# Minibinder variants against the head decoration protein from Bacillota

Target, the head decoration protein from Bacillota: MPYVKAIEKFQRANFLASSKVQAFTYLVSDVGVTPDANGKKIVKAGTILPTNDATAVGILYTDVDVTNGPQPGSLIVEAYVLEARLHTAPEDAAKTALKEIKFR

Starting minibinder: SSLKERLERLYEEFKRKFGGSEMLMLNFEHFKFFVLRAARESPERAERILERFYEVDRPNFSGEERENLREIYEAIMRAVRS

This is the structural model for those sequences.
């Protein structure tokens, strides 16, 4: 009797400078997320949430598929981050707000 | 009582009231965690973060659950302002 295998693929974020990372569960919204070429709505790892501004509270640890609505994800609240590897440059106000994230 | 204690009491209250909704309870945990972190800096920061979270999260809910989210937001805001 075959069983359905669920394969969870955990992709390590390449913008982390060390393994010293603290993350917290965060509800990732699908509002404003544009479908890609495959019709998927993906919020990419490295996204500053909720907004890239003074209200920033963390950086998304792994991609989150929100095609079917909001989904839980992991939000980095403390880490050493390689700024040049982020897909979008953090605004200065966001970096000031993210006091426990060290940007290199 | 401390803000942390007030939010923990609210959590237990809302868990009894809305515990059948995983989305609402995840949202409460989300509000509580980040509001407490922001409050270490200032009450004004905690209010701003909570307002932003409500703005971002409100569209994720509809109908009765949207009204329930508003009730949660207002209760947490009162706790922050106390």
């Amino acid at each position: 009797m075959p069983y359905v295998k669920a394969i969870e693929k955990f992709q390590r974020a390449n913008f982390l400078a060390s393994s010293k990372v603290q993350a917290f569960t965060y509800l990732v919204s699908d509002v404003g997320v544009t479908p890609d070429a495959n019709g998927k709505k993906i919020v990419k790892a490295g996204t500053i949430l909720p907004t890239n501004d003074a209200t920033a509270v963390g950086i998304l640890y792994t991609d989150v598929d929100v095609t079917n609505g909001p989904q839980p994800g992991s939000l980095i609240v403390e880490a050493y981050v390689l700024e040049a590897r982020l897909h979008t440059a953090p605004e200065d106000a966001a970096k000031t707000a993210l006091k426990e994230i060290k940007f290199r | 009582s401390s803000l942390k204690e007030r939010l923990e009491r609210l959590y237990e209250e809302f868990k009894r009231k809305f515990g059948g909704s995983e989305m609402l309870m995840l949202n409460f945990e989300h509000f509580k965690f980040f509001v407490l972190r922001a409050a270490r800096e200032s009450p004004e920061r905690a209010e701003r973060i909570l307002e932003r979270f409500y703005e971002v999260d409100r569209p994720n809910f509809s109908g009765e659950e949207r009204e329930n989210l508003r009730e949660i937001y207002e209760a947490i805001m009162r706790a922050v302002r106390s």

Each variant's structure and change in binding are computed predictions, not measurements.

## 1. E41D+I49V

E41D+I49V is predicted to destabilize the complex greatly. In the starting binder, Glu41 on helix 2 rests against target Lys99, and Ile49 on helix 3 lies on target Thr55 and Val57. Each replacement removes a carbon, which may loosen this packing, but the mutant cannot be placed reliably on the target. The starting sequence remains the working design.

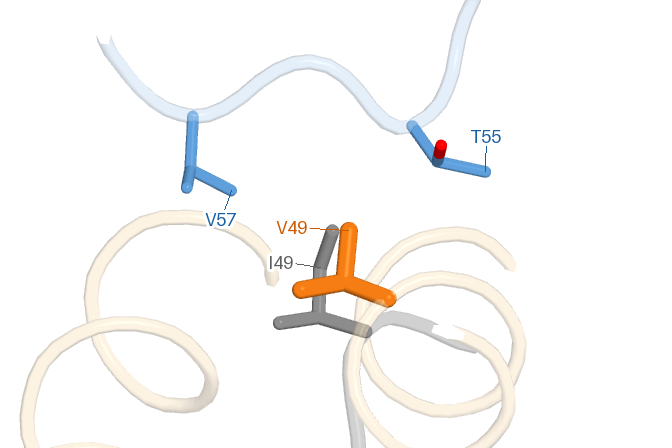
I49V beside target Thr55 and Val57, with the old side chain gray, the new one orange and target residues blue. Here and below, any dashes link polar atoms that lie close in one sampled model; some don't hold up in repeat predictions, and the text doesn't count them.

## 2. R37G+E41D

With R37G+E41D, both on helix 2, predicted binding is sharply reduced, and the mutant is dropped. Binder Arg37 normally touches target Val77 and forms a salt bridge with target Glu100. Glycine lacks the side chain for either role and tends to weaken helices, while aspartate at 41 has less reach toward target Lys99. Either change could contribute, though no dependable bound arrangement emerges.

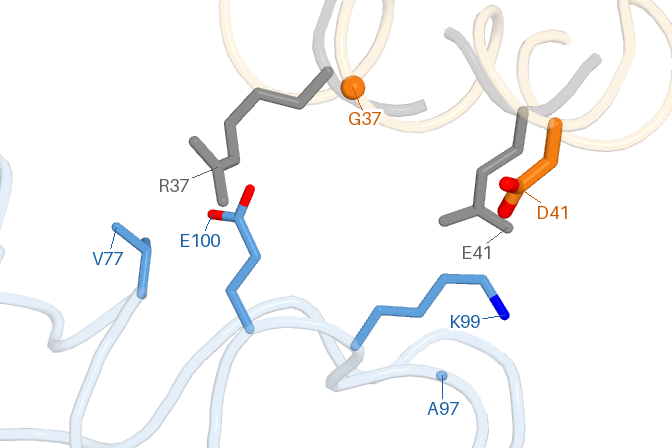
R37G and E41D with target Val77, Ala97, Lys99 and Glu100.

## 3. L26I+H30M

The helix 2 pair L26I+H30M is predicted to stabilize the complex greatly and is carried forward. Binder Leu26 contacts target Thr25 and Leu27, whereas isoleucine meets target Pro72. Binder Met30 keeps the histidine's contact with target Tyr26 and adds Leu27, and binder Phe53 also gains that tyrosine. Flexible, nonpolar methionine plausibly suits this hydrophobic strand, but the effects of the two replacements are not separated.

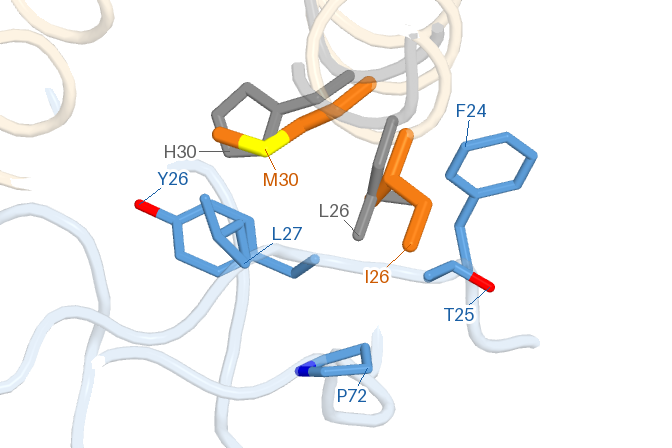
L26I and H30M with target Phe24 to Leu27 and Pro72.

## 4. M30Q+I49V

M30Q+I49V is predicted to impair binding severely, so the working design stands. Binder Gln30 stays on target Tyr26 but trades packing against Leu27 for a hydrogen bond to its backbone. Binder Val49 no longer holds target Thr55 or Val57, although binder Pro59 picks up target Val31. The new contacts apparently fail to repay the lost nonpolar packing.

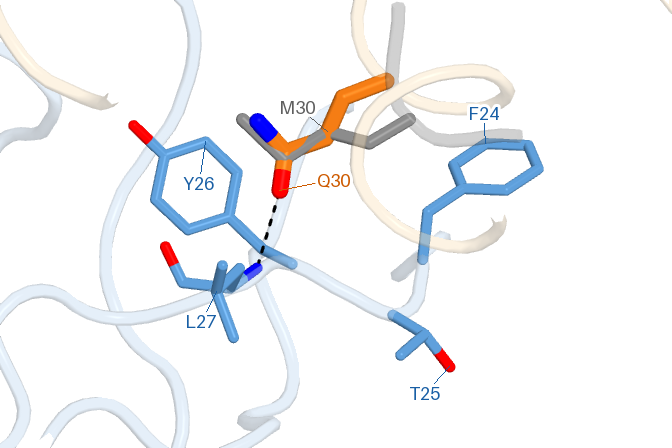
M30Q alongside target Phe24, Thr25, Tyr26 and Leu27.

## 5. R45Y+R52H

Predicted binding falls steeply with R45Y+R52H, and neither helix 3 replacement is kept. In the working design, Arg45 hydrogen-bonds to the backbone of target Ala54, while Arg52 bonds to target Thr51 and lies against Pro50 and Thr55. Rigid rings may not reproduce arginine's reach into this target loop, but the mutant's placement is too uncertain to assign contacts.

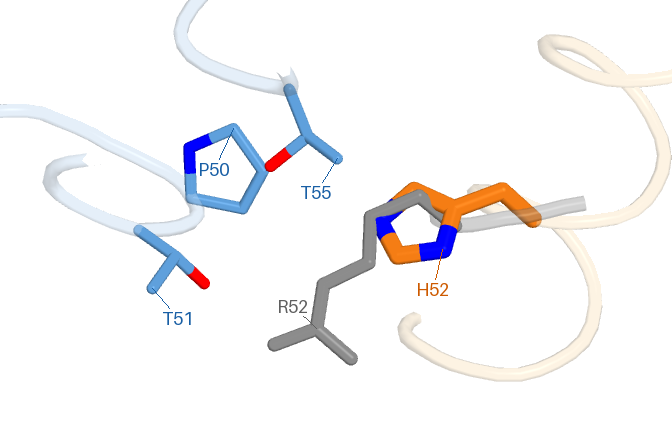
R52H near target Pro50, Thr51 and Thr55.

## 6. F33L

F33L, on helix 2, is predicted to destabilize the complex and is set aside. Binder Phe33 spans target Phe24 and Val77, whereas leucine retains only Phe24. The neighboring binder Phe34 also loses its contact with target Phe24. This single replacement suggests that a phenyl ring covers the hydrophobic patch better than a smaller, branched side chain.

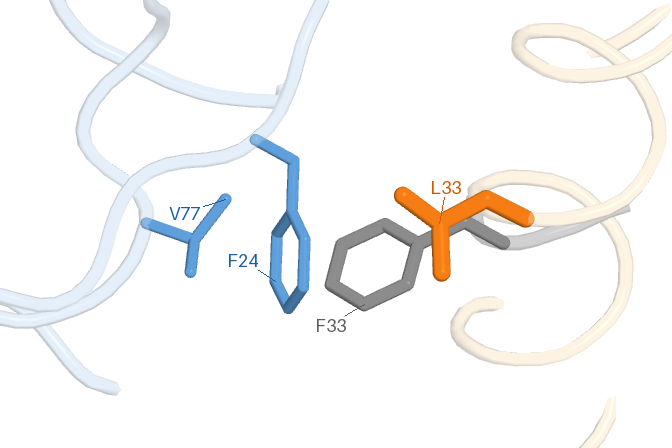
F33L with target Phe24 and Val77.

## 7. R48K+F53L

R48K+F53L, on helix 3, is predicted to improve binding and becomes the working design. Binder Arg48 rests on target Thr55, while lysine only grazes Ala54 and Thr55. Binder Leu53 keeps target Pro50 but gives up the phenylalanine's contacts with Tyr26 and Val57, and binder Val56 now reaches that proline too. Smaller side chains may let the helix settle differently, though the contacts do not clearly explain the gain.

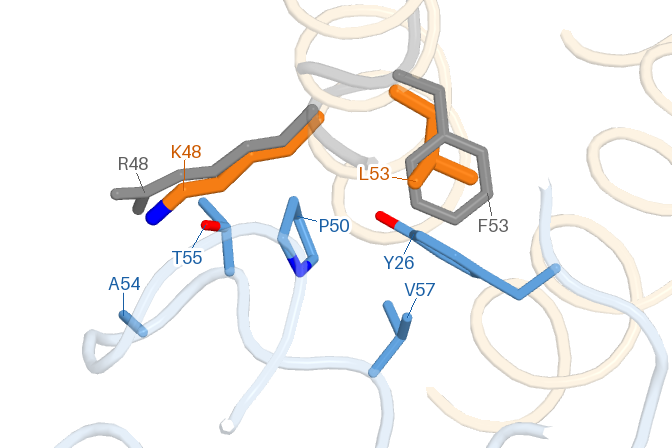
R48K and F53L among target Tyr26, Pro50, Ala54, Thr55 and Val57.

## 8. D57Q

With D57Q, predicted binding is improved, and the replacement is retained. Binder Asp57, on helix 3, scarcely reaches target Leu27. Glutamine hydrogen-bonds to that residue's backbone, while binder Asn60 ceases to pack against it. A longer, neutral amide can both donate and accept hydrogen bonds, which probably suits the target strand better than a short carboxylate.

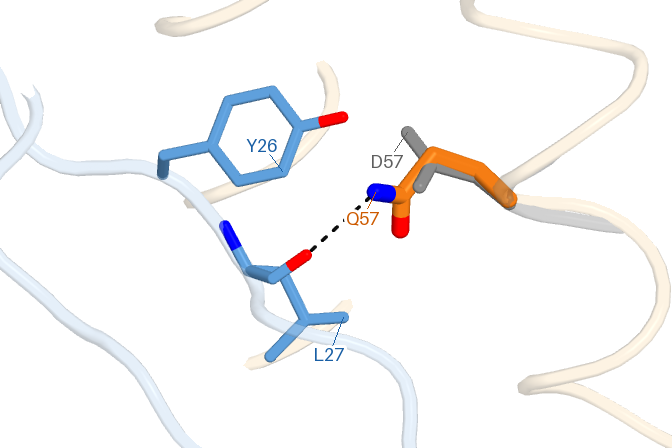
D57Q next to target Tyr26 and Leu27.

## 9. M23F+F33W

M23F+F33W, on helix 2, is predicted to destabilize the complex markedly and is not adopted. Binder Phe23 keeps target Leu27 and adds Pro72, and binder Trp33 extends beyond target Phe24 and Val77 to Glu78 and Glu100. The binder shifts, gaining some contacts but separating its Met30 from target Leu27 and its Phe34 from target Leu75. The added bulk may push the helix out of a better fit.

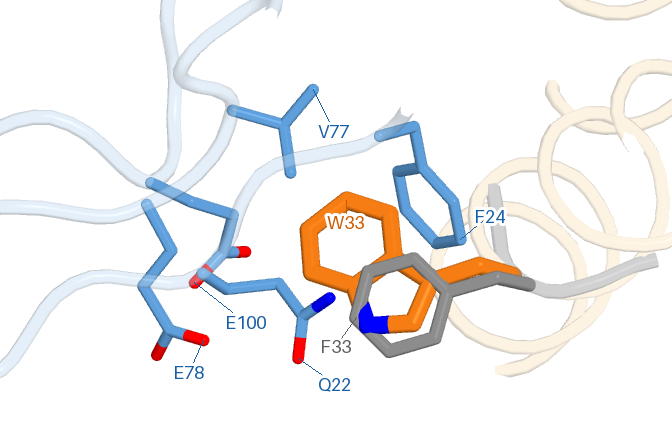
F33W near target Phe24, Val77, Glu78 and Glu100, with the old binder superimposed on the new pose.

## 10. M23E+M30A

Predicted binding is essentially unchanged by M23E+M30A, and the working design stays. Binder Glu23 contacts target Leu27 as methionine does. Binder Ala30 loses target Tyr26 and Leu27 and merely brushes Phe24 and Thr25, but binder Ile26 now lies along target Thr25 to Leu27. That neighbor may compensate, so a large residue at 30 appears dispensable in this setting.

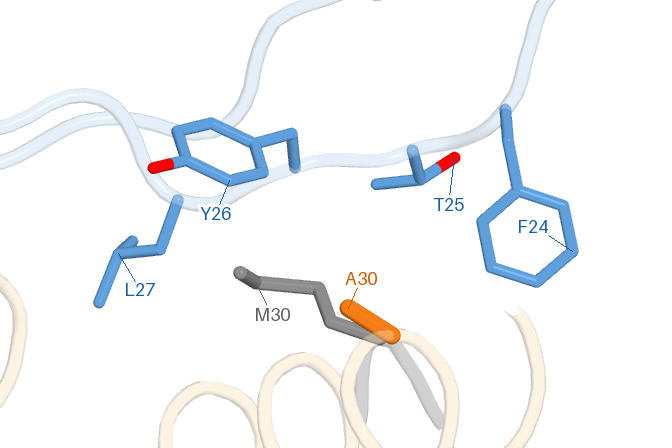
M30A opposite target Phe24 to Leu27.

## 11. F33H+N60D

The mutant F33H+N60D is predicted to impair binding and is discarded. Like leucine, histidine at binder position 33 keeps target Phe24 but loses Val77. On helix 3, binder Asp60 preserves the asparagine's hydrogen bond to target Ser29 and its packing with Ser29 and Pro70, yet brings a negative charge near target Asp30. Both poorer packing and repulsion could contribute.

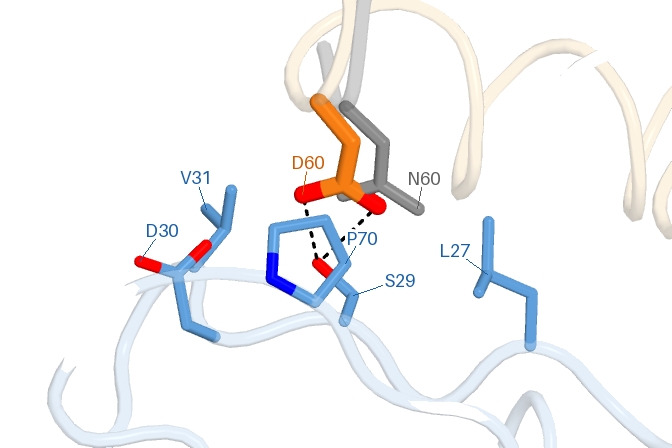
N60D with target Ser29, Asp30 and Pro70.

## 12. V80I

V80I leaves predicted binding about the same and is not carried forward. Neither valine nor isoleucine at this helix 4 position makes a lasting target contact, consistent with a conservative change outside the interface. Binder Glu29 loses its contact with target Phe24 at no evident cost.

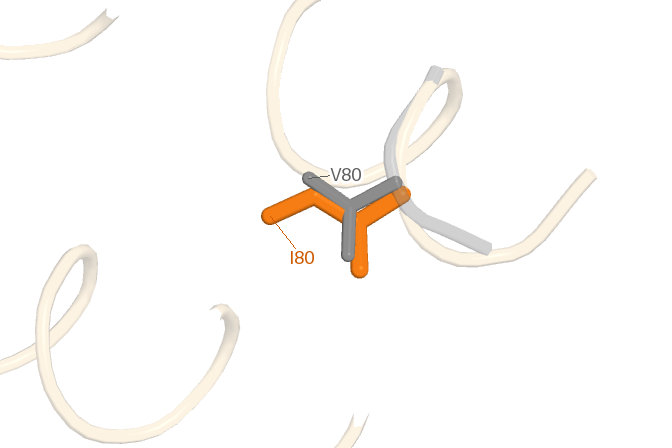
V80I, with no target residue near enough to be shown.

## 13. M30Y+K48R

For M30Y+K48R, predicted binding is reduced, leaving the working design in place. Binder Tyr30 contacts target Phe24 and Tyr26 instead of Tyr26 and Leu27, while binder Arg48, like lysine, only skims target Ala54 and Thr55. Binder Arg37 loses its packing with target Val77, and its salt bridge to Glu100 gives way to simple contact. The bulky ring may disturb helix 2, although its effect is not isolated.

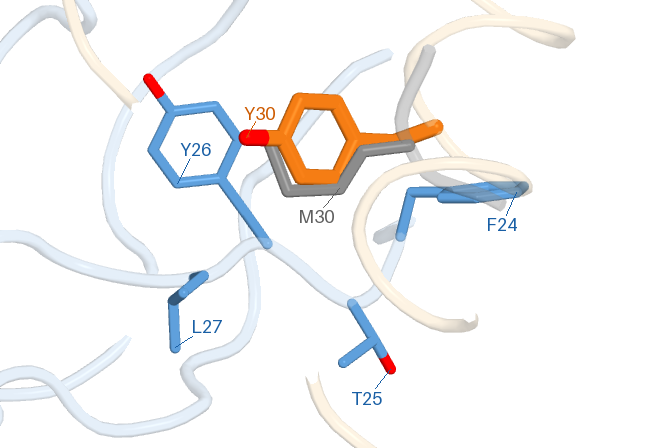
M30Y beside target Phe24 to Leu27.

## 14. M30I+I49V

M30I+I49V is predicted to destabilize the complex strongly, and neither replacement is kept. Binder Ile30 retains target Tyr26 and Leu27 and adds Thr25, whereas binder Val49 keeps target Val57 but loses Thr55. Among other rearrangements, binder Ile26 leaves target Pro72. Every mutant containing I49V fares much worse, which points to the shortened side chain, though it is never tested alone.

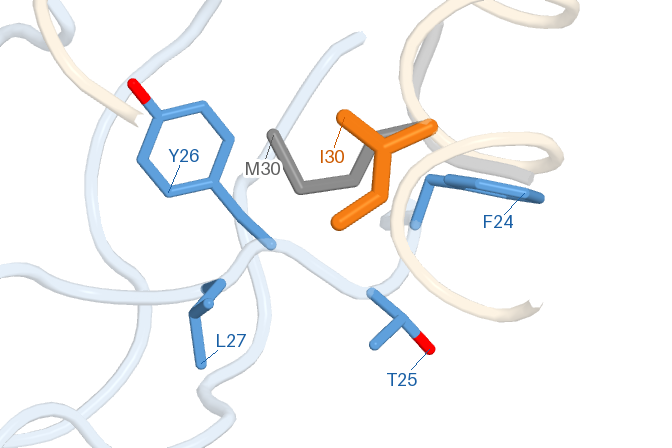
M30I with target Phe24 to Leu27.

## 15. Q57Y+N60Q

With Q57Y+N60Q, predicted binding is greatly reduced, and the mutant is rejected. Binder Tyr57 maintains the backbone hydrogen bond to target Leu27 and adds packing with Tyr26, Leu27 and Ser29. Binder Gln60 keeps the asparagine's partners, target Ser29 and Pro70. However, binder Val56 leaves target Pro50, and binder Arg37 loses a hydrogen bond to the backbone of target Val77. Accommodating larger residues here may cost contacts elsewhere.

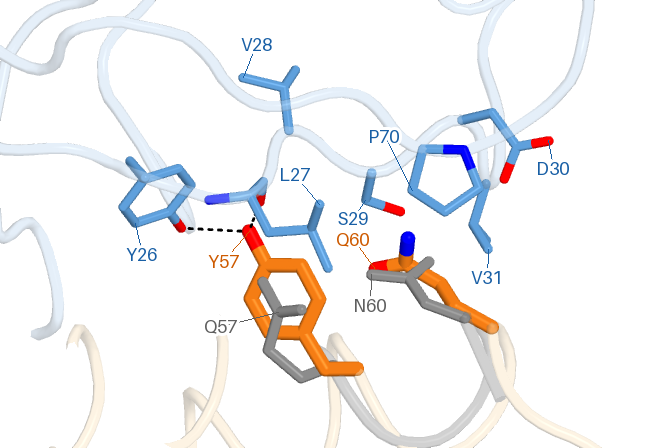
Q57Y and N60Q with target Tyr26 to Val31 and Pro70.

## 16. N27V+R52A

N27V+R52A has no appreciable effect on predicted binding, so the working design is retained. On helix 2, binder Val27 settles against target Leu27, which asparagine hardly reaches. Binder Ala52 loses the hydrogen bond to target Thr51 but still touches Thr55, now joined by binder Lys48. Either that bond matters little or the new packing offsets its loss.

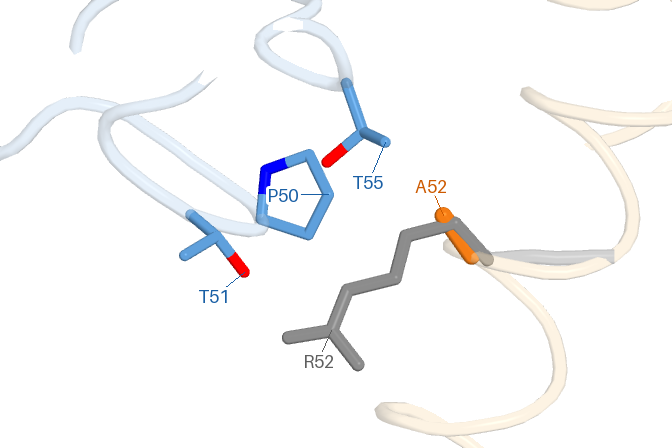
R52A beside target Pro50, Thr51 and Thr55.

## Final design and target preferences

The best-ranked design is mutant 8, which carries L26I+H30M+R48K+F53L+D57Q and is predicted to bind far better than the starting minibinder.

Final sequence: SSLKERLERLYEEFKRKFGGSEMLMINFEMFKFFVLRAARESPERAEKILERLYEVQRPNFSGEERENLREIYEAIMRAVRS

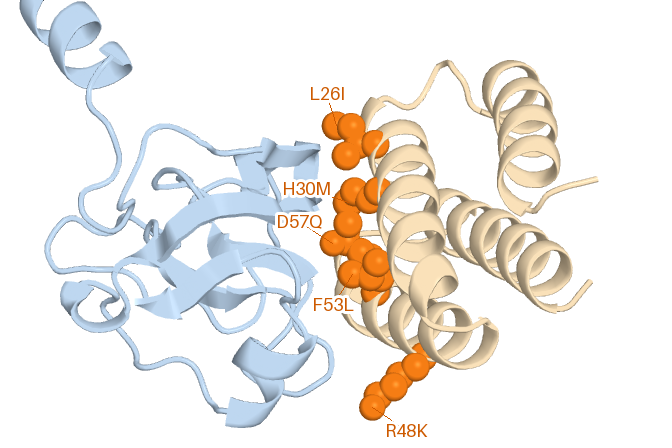
The final complex, with the target pale blue, the binder pale orange and side chains that differ from the start as orange spheres.

The predictions favor a closely fitted nonpolar surface on binder helices 2 and 3. On helix 2, Phe33 and Phe34 cover the patch formed by target Phe24, Val57, Leu75 and Val77, while binder Ile26 and Met30 meet target Pro72, Tyr26 and Leu27. Position 30 also tolerates alanine, at least alongside M23E. On helix 3, the favored residues are Ile49 against target Thr55 and Val57, and Leu53 against target Pro50 and, in the final model, Tyr26.

Around this core, the predictions favor neutral amides at binder positions 57 and 60, bonding to the target's Leu27 backbone and Ser29. They also support keeping binder Arg37, Glu41 and Arg45 opposite target Glu100, Lys99 and Ala54, respectively. They disfavor shortening binder Ile49, replacing Phe33, placing an acid near target Asp30, and adding bulky rings at binder positions 23, 30 or 57. Apart from F33L and D57Q, the evidence from interface replacements comes in pairs, so individual contributions remain inferred.